# Editing a minibinder against a Vibrio recombinase family protein

The starting design is a helical minibinder of 76 residues that lies along a helix of its target, a recombinase family protein from Vibrio. The target sequence shown may be one domain of the protein. Every structure and binding effect described here is a computational prediction, and none has been measured.

Target: MTTYIYTRYSPKNKAHSDHLAALREAAPDALHFEDKIRGCVPPSEREAFQKLSNTIQSGDTIVMWWLTAFGRDFSQALNAIRALLEKGVTLKTVCEPLTFEPDSEQTKTLLALLSGYGNVQIQHRLLAAEQGRQAIKKQ

Starting design: SFKEAKKLLKKLLGKFLSPKIVEQVLNIFFPPPGEKHSREVNEAFVKEMLRALQKRKPNVDEKEVEAIIEILKKSQ

Co-folded model of the target and the binder:
């Protein structure tokens, strides 16, 4: 069982040191895979994500800041999550702590609830609220 | 009120999800106090959430669902 950290940040931005610190606190011994790439690029086209995807085995865990690590469109992010779960991988978020476990009815129910969230297309508001919440916390 | 709807949602979701997961879901969909601009979004999202739950769990009590939706409508 191996734990990995996955991060993504835009080429024009610096990495979020606060997010990295929280991720390393949650998974101190995890190997870190990182893409410096625009969020609109699907995970299947990301160099580090491809390497991570080829490295993971059933029983492994991936820790990330939030669902937006896999895309700003929640539908695309949830599809990436489902594909990883089919490989037997557990996924965890840190911003709002969620755990997605393979072969779990609770995970299937959680994914269904999150898909309803994408249907109302409030992904932009969640991203803005997440960034605003961190900014308020710092201020 | 959103507080009443949130309480009923917690009870309904608790039949299918652990208390920890229910709390995490509710924190995403009902943001902390001080954010009052999400009422219309919360109603639409709660409706879609309940529809998705009903599809997966046919034993969901429709009266509980209707009560939650009605409370959200009155909160406008």
């Amino acid at each position: 069982m191996t734990t990995y950290i996955y991060t993504r940040y835009s080429p024009k931005n610096k990495a979020h040191s606060d997010h990295l610190a929280a991720l390393r606190e949650a998974a101190p011994d995890a190997l870190h895979f990182e893409d410096k790439i625009r969020g609109c690029v699907p995970p299947s086209e990301r160099e580090a994500f491809q390497k991570l995807s080829n490295t993971i085995q059933s029983g492994d865990t991936i820790v990330m800041w939030w669902l937006t690590a896999f895309g700003r469109d929640f539908s695309q992010a949830l599809n990436a999550i489902r594909a990883l779960l089919e490989k037997g991988v557990t996924l965890k978020t840190v911003c709002e702590p969620l755990t997605f476990e393979p072969d779990s009815e609770q995970t299937k129910t959680l994914l269904a609830l999150l898909s309803g969230y994408g249907n109302v297309q409030i992904q932009h508001r969640l991203l803005a609220a997440e960034q605003g919440r961190q900014a308020i916390k710092k201020q | 009120s959103f507080k009443e709807a949130k309480k009923l949602l917690k009870k309904l979701l608790g039949k299918f999800l652990s208390p920890k997961i229910v709390e995490q879901v509710l924190n995403i969909f009902f943001p902390p106090p001080g954010e009052k601009h999400s009422r219309e979004v919360n109603e639409a999202f709660v409706k879609e959430m309940l529809r998705a739950l009903q599809k997966r769990k046919p034993n969901v009590d429709e009266k509980e669902v209707e009560a939650i939706i009605e409370i959200l409508k009155k909160s406008q």

The binder's second helix sets I21 against target Q106, V25 against L113 and F29 against Y117, while its Q24 and I28 reach a neighbouring patch formed by target W66, P97 and L98. On the third helix, binder F45, E48, M49 and A52 cover the target's stretch from A112 to V120. Binder R56 and K57 form salt bridges with target E105.

Each round edits the current lead, initially the starting design, and is judged against it. Edits always refer to binder residues.

## The loops and the middle of the interface

Let's talk about L17P+Q24Y+E35Q. This combination is predicted to hurt binding badly. In the lead, loop residue L17 rests on target Q106 and T109, Q24 hydrogen-bonds to the backbone of target P97, and E35 has no steady partner. The variant cannot be placed reliably. Proline may distort the loop, or tyrosine may crowd the P97 patch, but the effects cannot be separated.

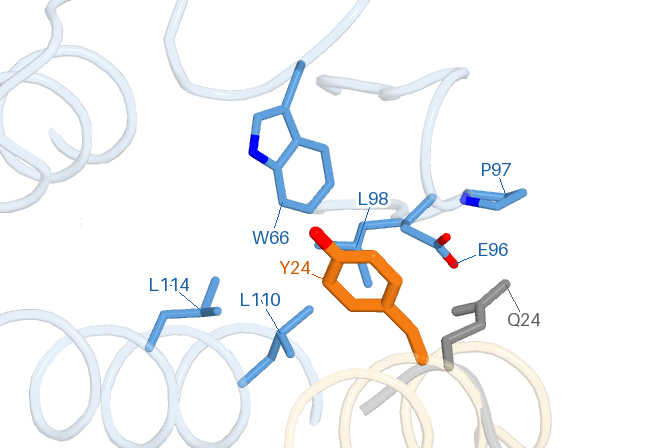
Q24Y near target E96, P97 and L98, with the variant laid onto the earlier design's pose; in close-ups the old side chain is gray, the new one orange and target residues blue. Here and below, any dashes link polar atoms that lie close in one sampled model; the description keeps to bonds found in a majority of the models.

Introducing L53F lowers the binder's predicted affinity. L53, on the third helix, only grazes target T109, and with phenylalanine there the binding position becomes uncertain. So light a contact explains little, though a rigid ring may fit poorly where leucine sits.

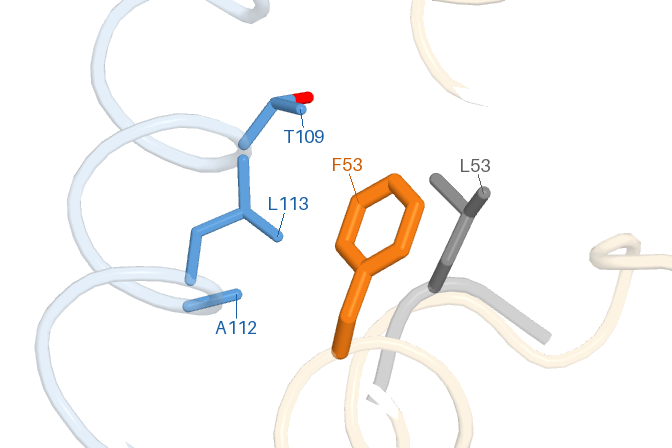
L53F beside target T109, A112 and L113.

With A52K in place, the binder is expected to outbind the current lead. Alanine touches only target A112, whereas lysine extends across A112, L113, S115 and G116, and binder F29 gains a contact with L113. Lysine's long hydrocarbon stem probably covers this low stretch of the target helix while its charge stays in water. A52K is carried forward.

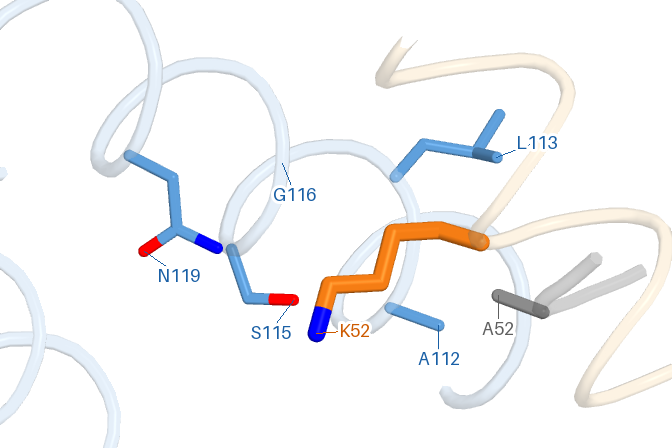
A52K with target A112, L113, S115, G116 and N119.

## Around target Y117 and V120

Modelling of K7R+V41F+F45A against the target places it above the current lead. V41 merely brushes target H124, but F41 packs against Y117, V120, Q121 and H124. One helical turn away, A45 keeps the Y117 contact of F45 and gives up V120. Binder H37 gains a hydrogen bond to Y117, F29 loses L113, and position 7, on the first helix, has no steady target contact either way.

In effect, an aromatic ring moves along the binder's third helix, and the alanine may make room for it. No single edit can take the credit, and all three enter the lead.

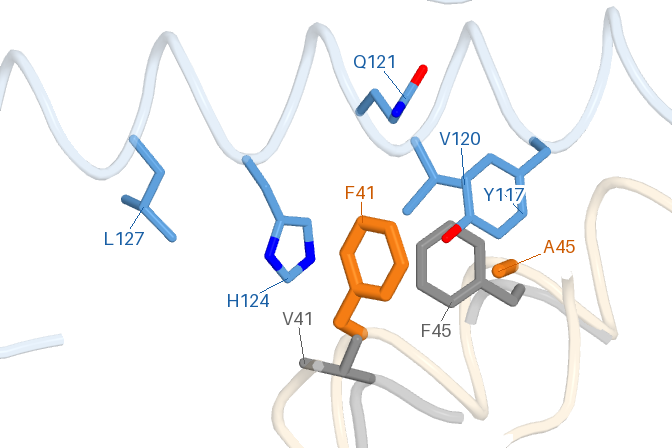
V41F+F45A with target Y117, V120, Q121 and H124.

Next comes E48M, which leaves predicted binding about the same. E48 lies over target G116 and V120 and hydrogen-bonds to N119. Methionine keeps the packing without the bond, suggesting that the bond is dispensable or that a more hydrophobic side chain makes up for it. The lead keeps E48.

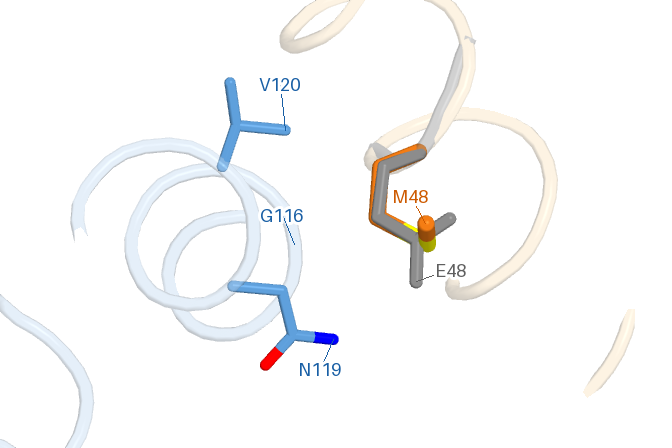
E48M facing target G116, N119 and V120.

## The hydrophobic patch and the target helix

Introducing I28V sharply lowers the expected affinity. From the second helix, I28 packs against target W66, F74 and L98. Valine, just one carbon smaller, contacts L114 and Y117 instead, and the binder loses both the A45 contact with Y117 and the K57 salt bridge to E105. Such distant changes suggest that isoleucine helps seat the whole binder.

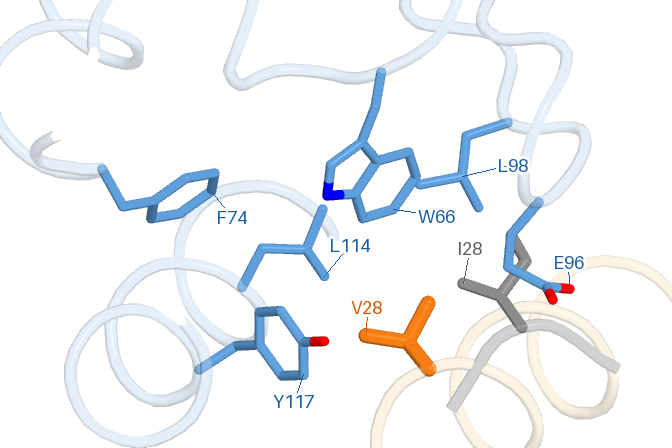
I28V among target W66, F74, L98, L114 and Y117.

With E48D in place, the binder is predicted to fall far short of the current lead. Aspartate keeps the charge but touches only target G116, losing V120 and N119. Binder V25 also loses L113, while H37 and A45 lose Y117. Since methionine is tolerated here, reach seems to matter more than charge, and aspartate's weaker tendency to form helices may add to the cost.

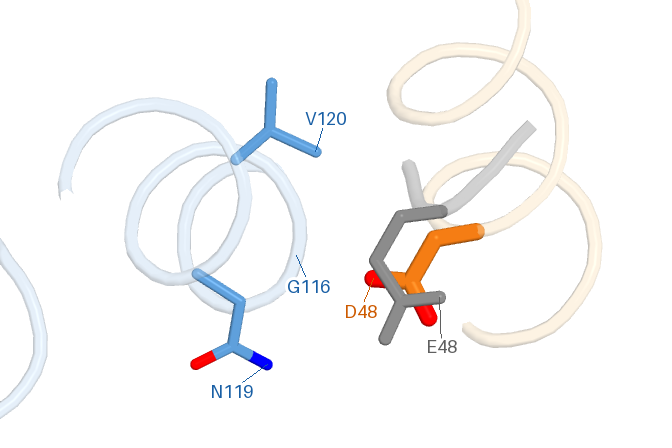
E48D beside target G116, N119 and V120.

Modelling puts V25T+F41L+R56N well below the current lead. Threonine brings a hydroxyl to where V25 packs on target L113, and only skims L110 and L113. L41 holds V120 and H124 but lets go of Y117 and Q121. N56 touches A112 in place of arginine's salt bridge to E105 and packing on K108 and T109. The hydrogen bonds from binder H37 and E48 also disappear. Any of the three edits could contribute.

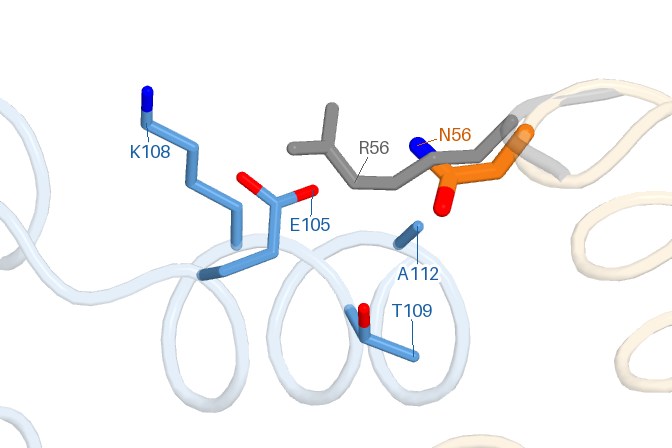
R56N with target E105, K108, T109 and A112.

Consider F16L+L17M+A45Q, which is predicted to weaken binding greatly. In the lead, F16 at the end of the first helix grazes target Q106, L17 rests on Q106 and T109, and A45 meets Y117. The variant has no dependable bound arrangement, so the contacts cannot show which edit is responsible.

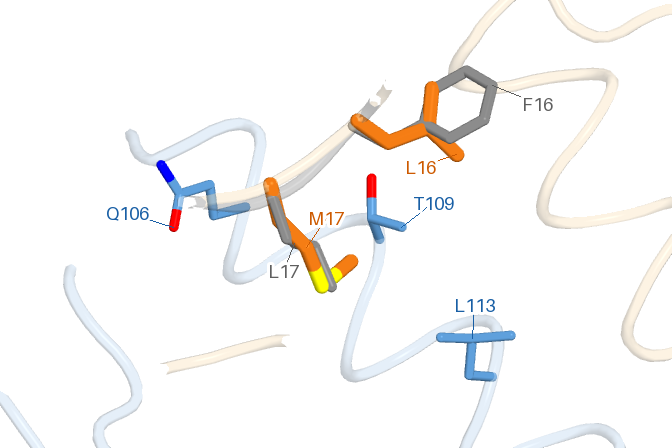
F16L+L17M near target Q106, T109 and L113.

## Along the binder's third helix

Introducing K52R reduces the computed affinity. Arginine adds a hydrogen bond to target S115 and still covers S115 and G116, but loses lysine's contact with A112. Elsewhere, binder I21 gains L110, V25 loses L113 and E48 loses its bond to N119. The broad guanidinium group may sit less comfortably than lysine's slim tip, so a new hydrogen bond need not be a net gain.

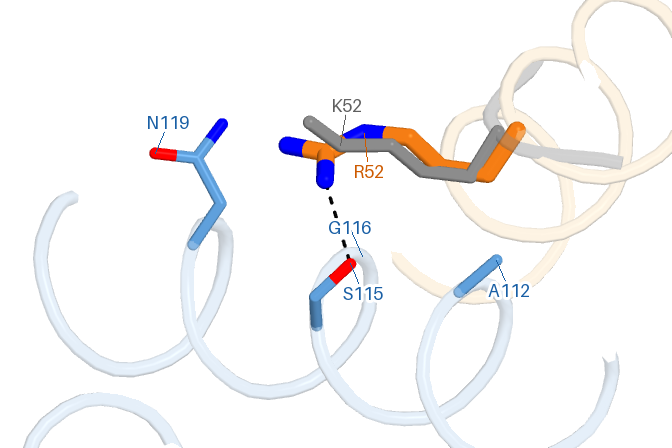
K52R over target A112, S115, G116 and N119.

With A44E in place, the binder is expected to underperform the current lead. Glutamate retains alanine's contact with target V120 and adds a hydrogen bond to H124. The contacts do not explain the decline, although partly shielding a charge from water beside V120 could be costly.

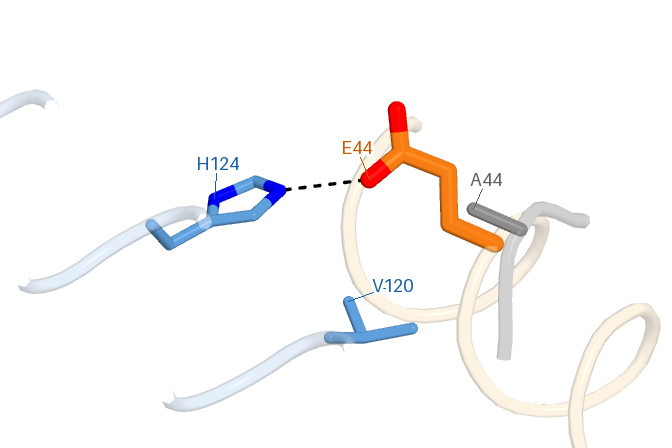
A44E next to target V120 and H124.

The prediction for Q24N+A45I+L53F lands far below the current lead. N24 keeps the hydrogen bond to the backbone of target P97 but loses glutamine's packing on P97 and L98. I45 adds V120 to its Y117 contact, and F53 adds T109 to the L113 contact that leucine now makes. Meanwhile, the binder's H37 bond to Y117 and K57 bridge to E105 vanish. L53F fares poorly alone in an earlier design, but its share here is unknown.

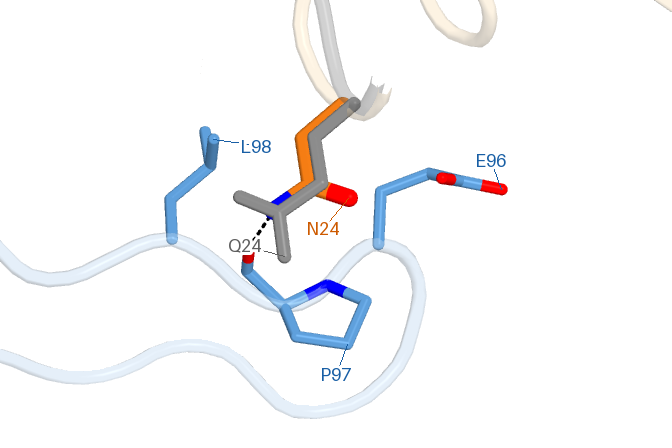
Q24N beside target E96, P97 and L98.

## The inner face of the second helix

Let's turn to V25D. It is predicted to damage binding severely. V25 packs against target L113, and the aspartate variant finds no convincing position on the target. A likely reason is that a carboxylate must shed water to enter this hydrophobic spot and gets little in return.

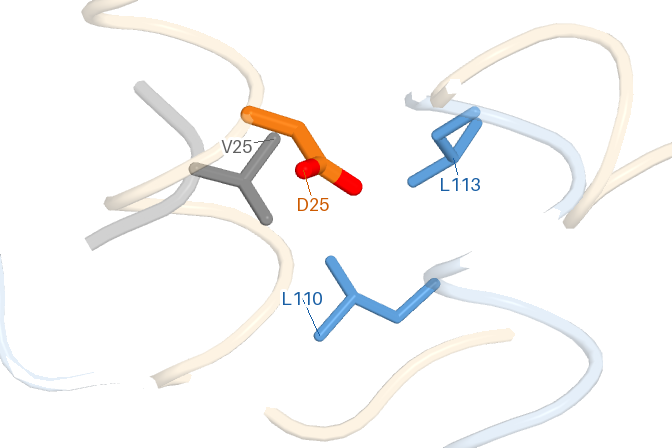
V25D near target L110 and L113, with the variant laid onto the earlier design's pose.

Introducing I28N causes a large drop in predicted affinity. Asparagine retains target W66 but loses F74 and L98. Together with the valine result, this suggests that the patch needs both the length and the hydrophobic character of isoleucine.

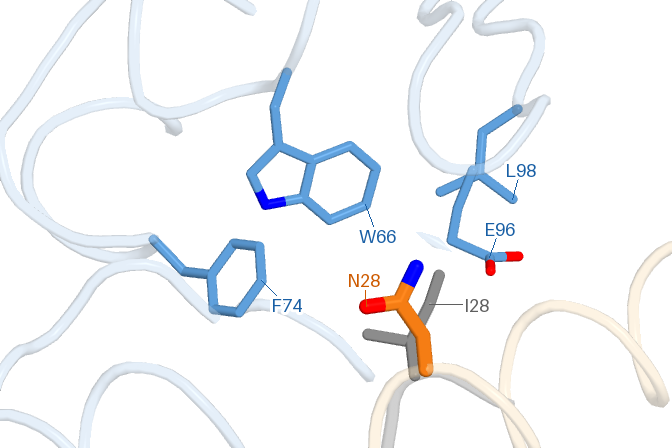
I28N with target W66, F74, E96 and L98.

## Where the third helix meets Y117 and L113

With A45M in place, the binder appears in the model to trail the current lead. Methionine keeps target Y117 and adds V120, but binder F41 and H37 both lose their hold on Y117. The longer side chain seems to compete with its own neighbours for space.

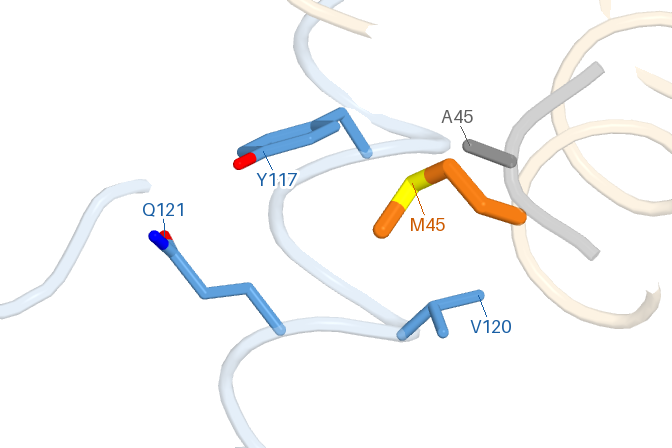
A45M with target Y117, V120 and Q121.

Modelling also places A45N below the current lead. Asparagine likewise touches target Y117 and V120, while F41 loses both and H37 loses its hydrogen bond. A polar and a nonpolar replacement cause similar disruption, which points to size: with F41 present, position 45 probably needs to stay small.

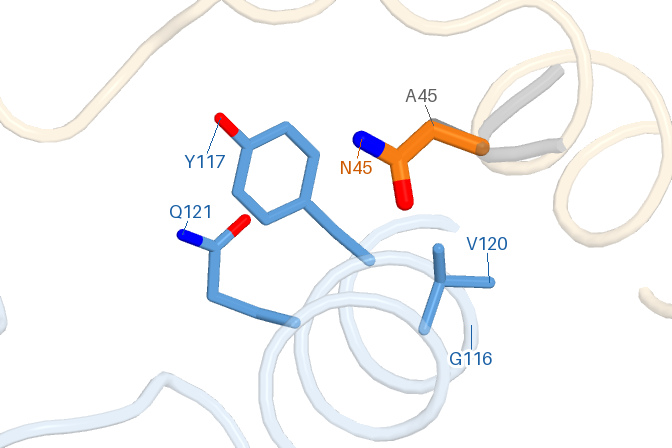
A45N with target G116, Y117, V120 and Q121.

Now take L53A, which is predicted to hurt binding greatly. Alanine removes most of the side chain that packs on target L113, and the complex can no longer be modelled with confidence. Since phenylalanine also does poorly, leucine's intermediate bulk and shape seem to suit this site, perhaps supporting the binder's own fold as well.

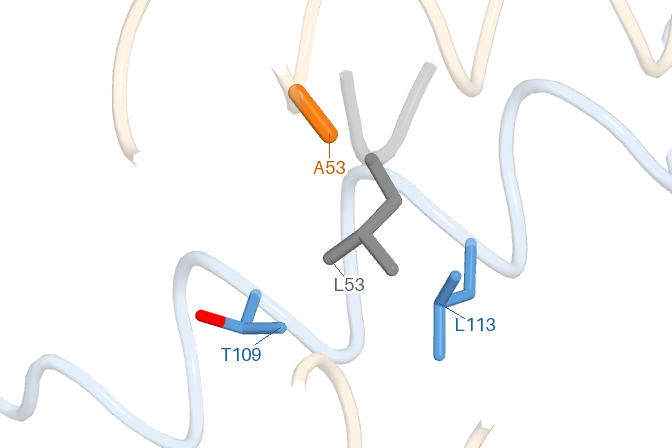
L53A near target T109 and L113, with the variant laid onto the earlier design's pose.

Introducing F41Y lowers the expected affinity. Tyrosine keeps target V120 and H124 but loses Y117 and Q121, and binder H37 no longer bonds to Y117. The added hydroxyl may force the ring away from the position that phenylalanine occupies.

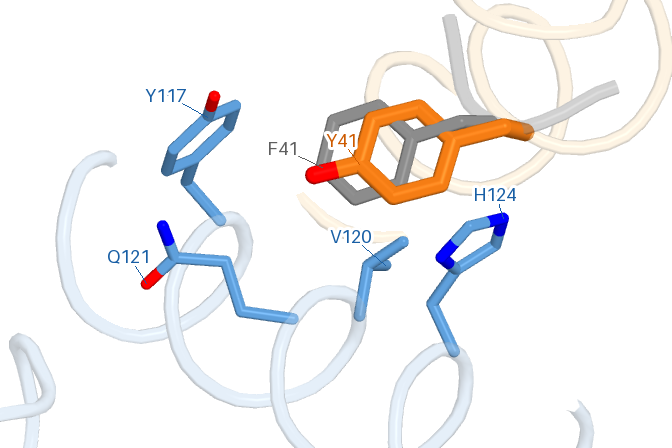
F41Y among target Y117, V120, Q121 and H124.

## The target loop at P97

With Q24S in place, the binder is predicted to outbind the current lead by a wide margin. Serine preserves the hydrogen bond to the backbone of target P97 and the contact with L98, trading packing on P97 for E96. Binder I21 gains L110, although V25 loses L113 and H37 loses its bond to Y117.

Making the same backbone bond with a shorter side chain may let the second helix settle closer. Asparagine also shortens this position, but it appears only alongside other edits and cannot test that idea. Q24S is carried forward.

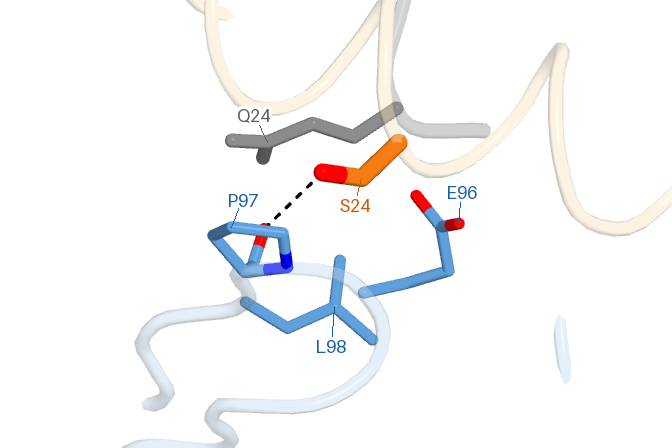
Q24S against target E96, P97 and L98.

## The whole interface

The best design overall carries K7R+Q24S+V41F+F45A+A52K. It is predicted to bind far better than the starting design, and its interface is modelled with confidence.

Final design: SFKEAKRLLKKLLGKFLSPKIVESVLNIFFPPPGEKHSREFNEAAVKEMLRKLQKRKPNVDEKEVEAIIEILKKSQ

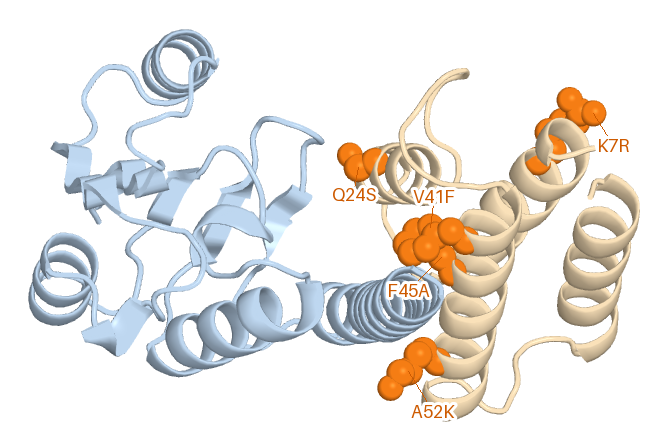
The final complex, with the target pale blue, the binder pale orange and side chains that differ from the start shown as orange spheres.

The predictions favor a closely fitted hydrophobic centre. Binder I28, which finally rests on target W66, F74 and Y117, and L53, on L113, resist every replacement tried. Position 25 appears to need a nonpolar residue even though its L113 contact comes and goes. Phenylalanine at 41 covers the target from Y117 to H124, with alanines at 44 and 45 beside it.

Around that centre, the predictions favor serine at 24 for the target's P97 backbone, lysine at 52 across A112, S115 and G116, and a long side chain, glutamate or methionine, at 48 over G116 and V120. Binder L17 on Q106 and T109, and the R56 and K57 salt bridges to E105, are retained, though none is tested alone.

The changes to avoid, by these predictions, are a charge at 25, shorter side chains at 28, 48 or 53, a ring at 53, a hydroxyl on the ring at 41, and extra bulk at 45 next to F41. Added hydrogen bonds, like those from R52 and E44, do not by themselves improve predicted binding to this target.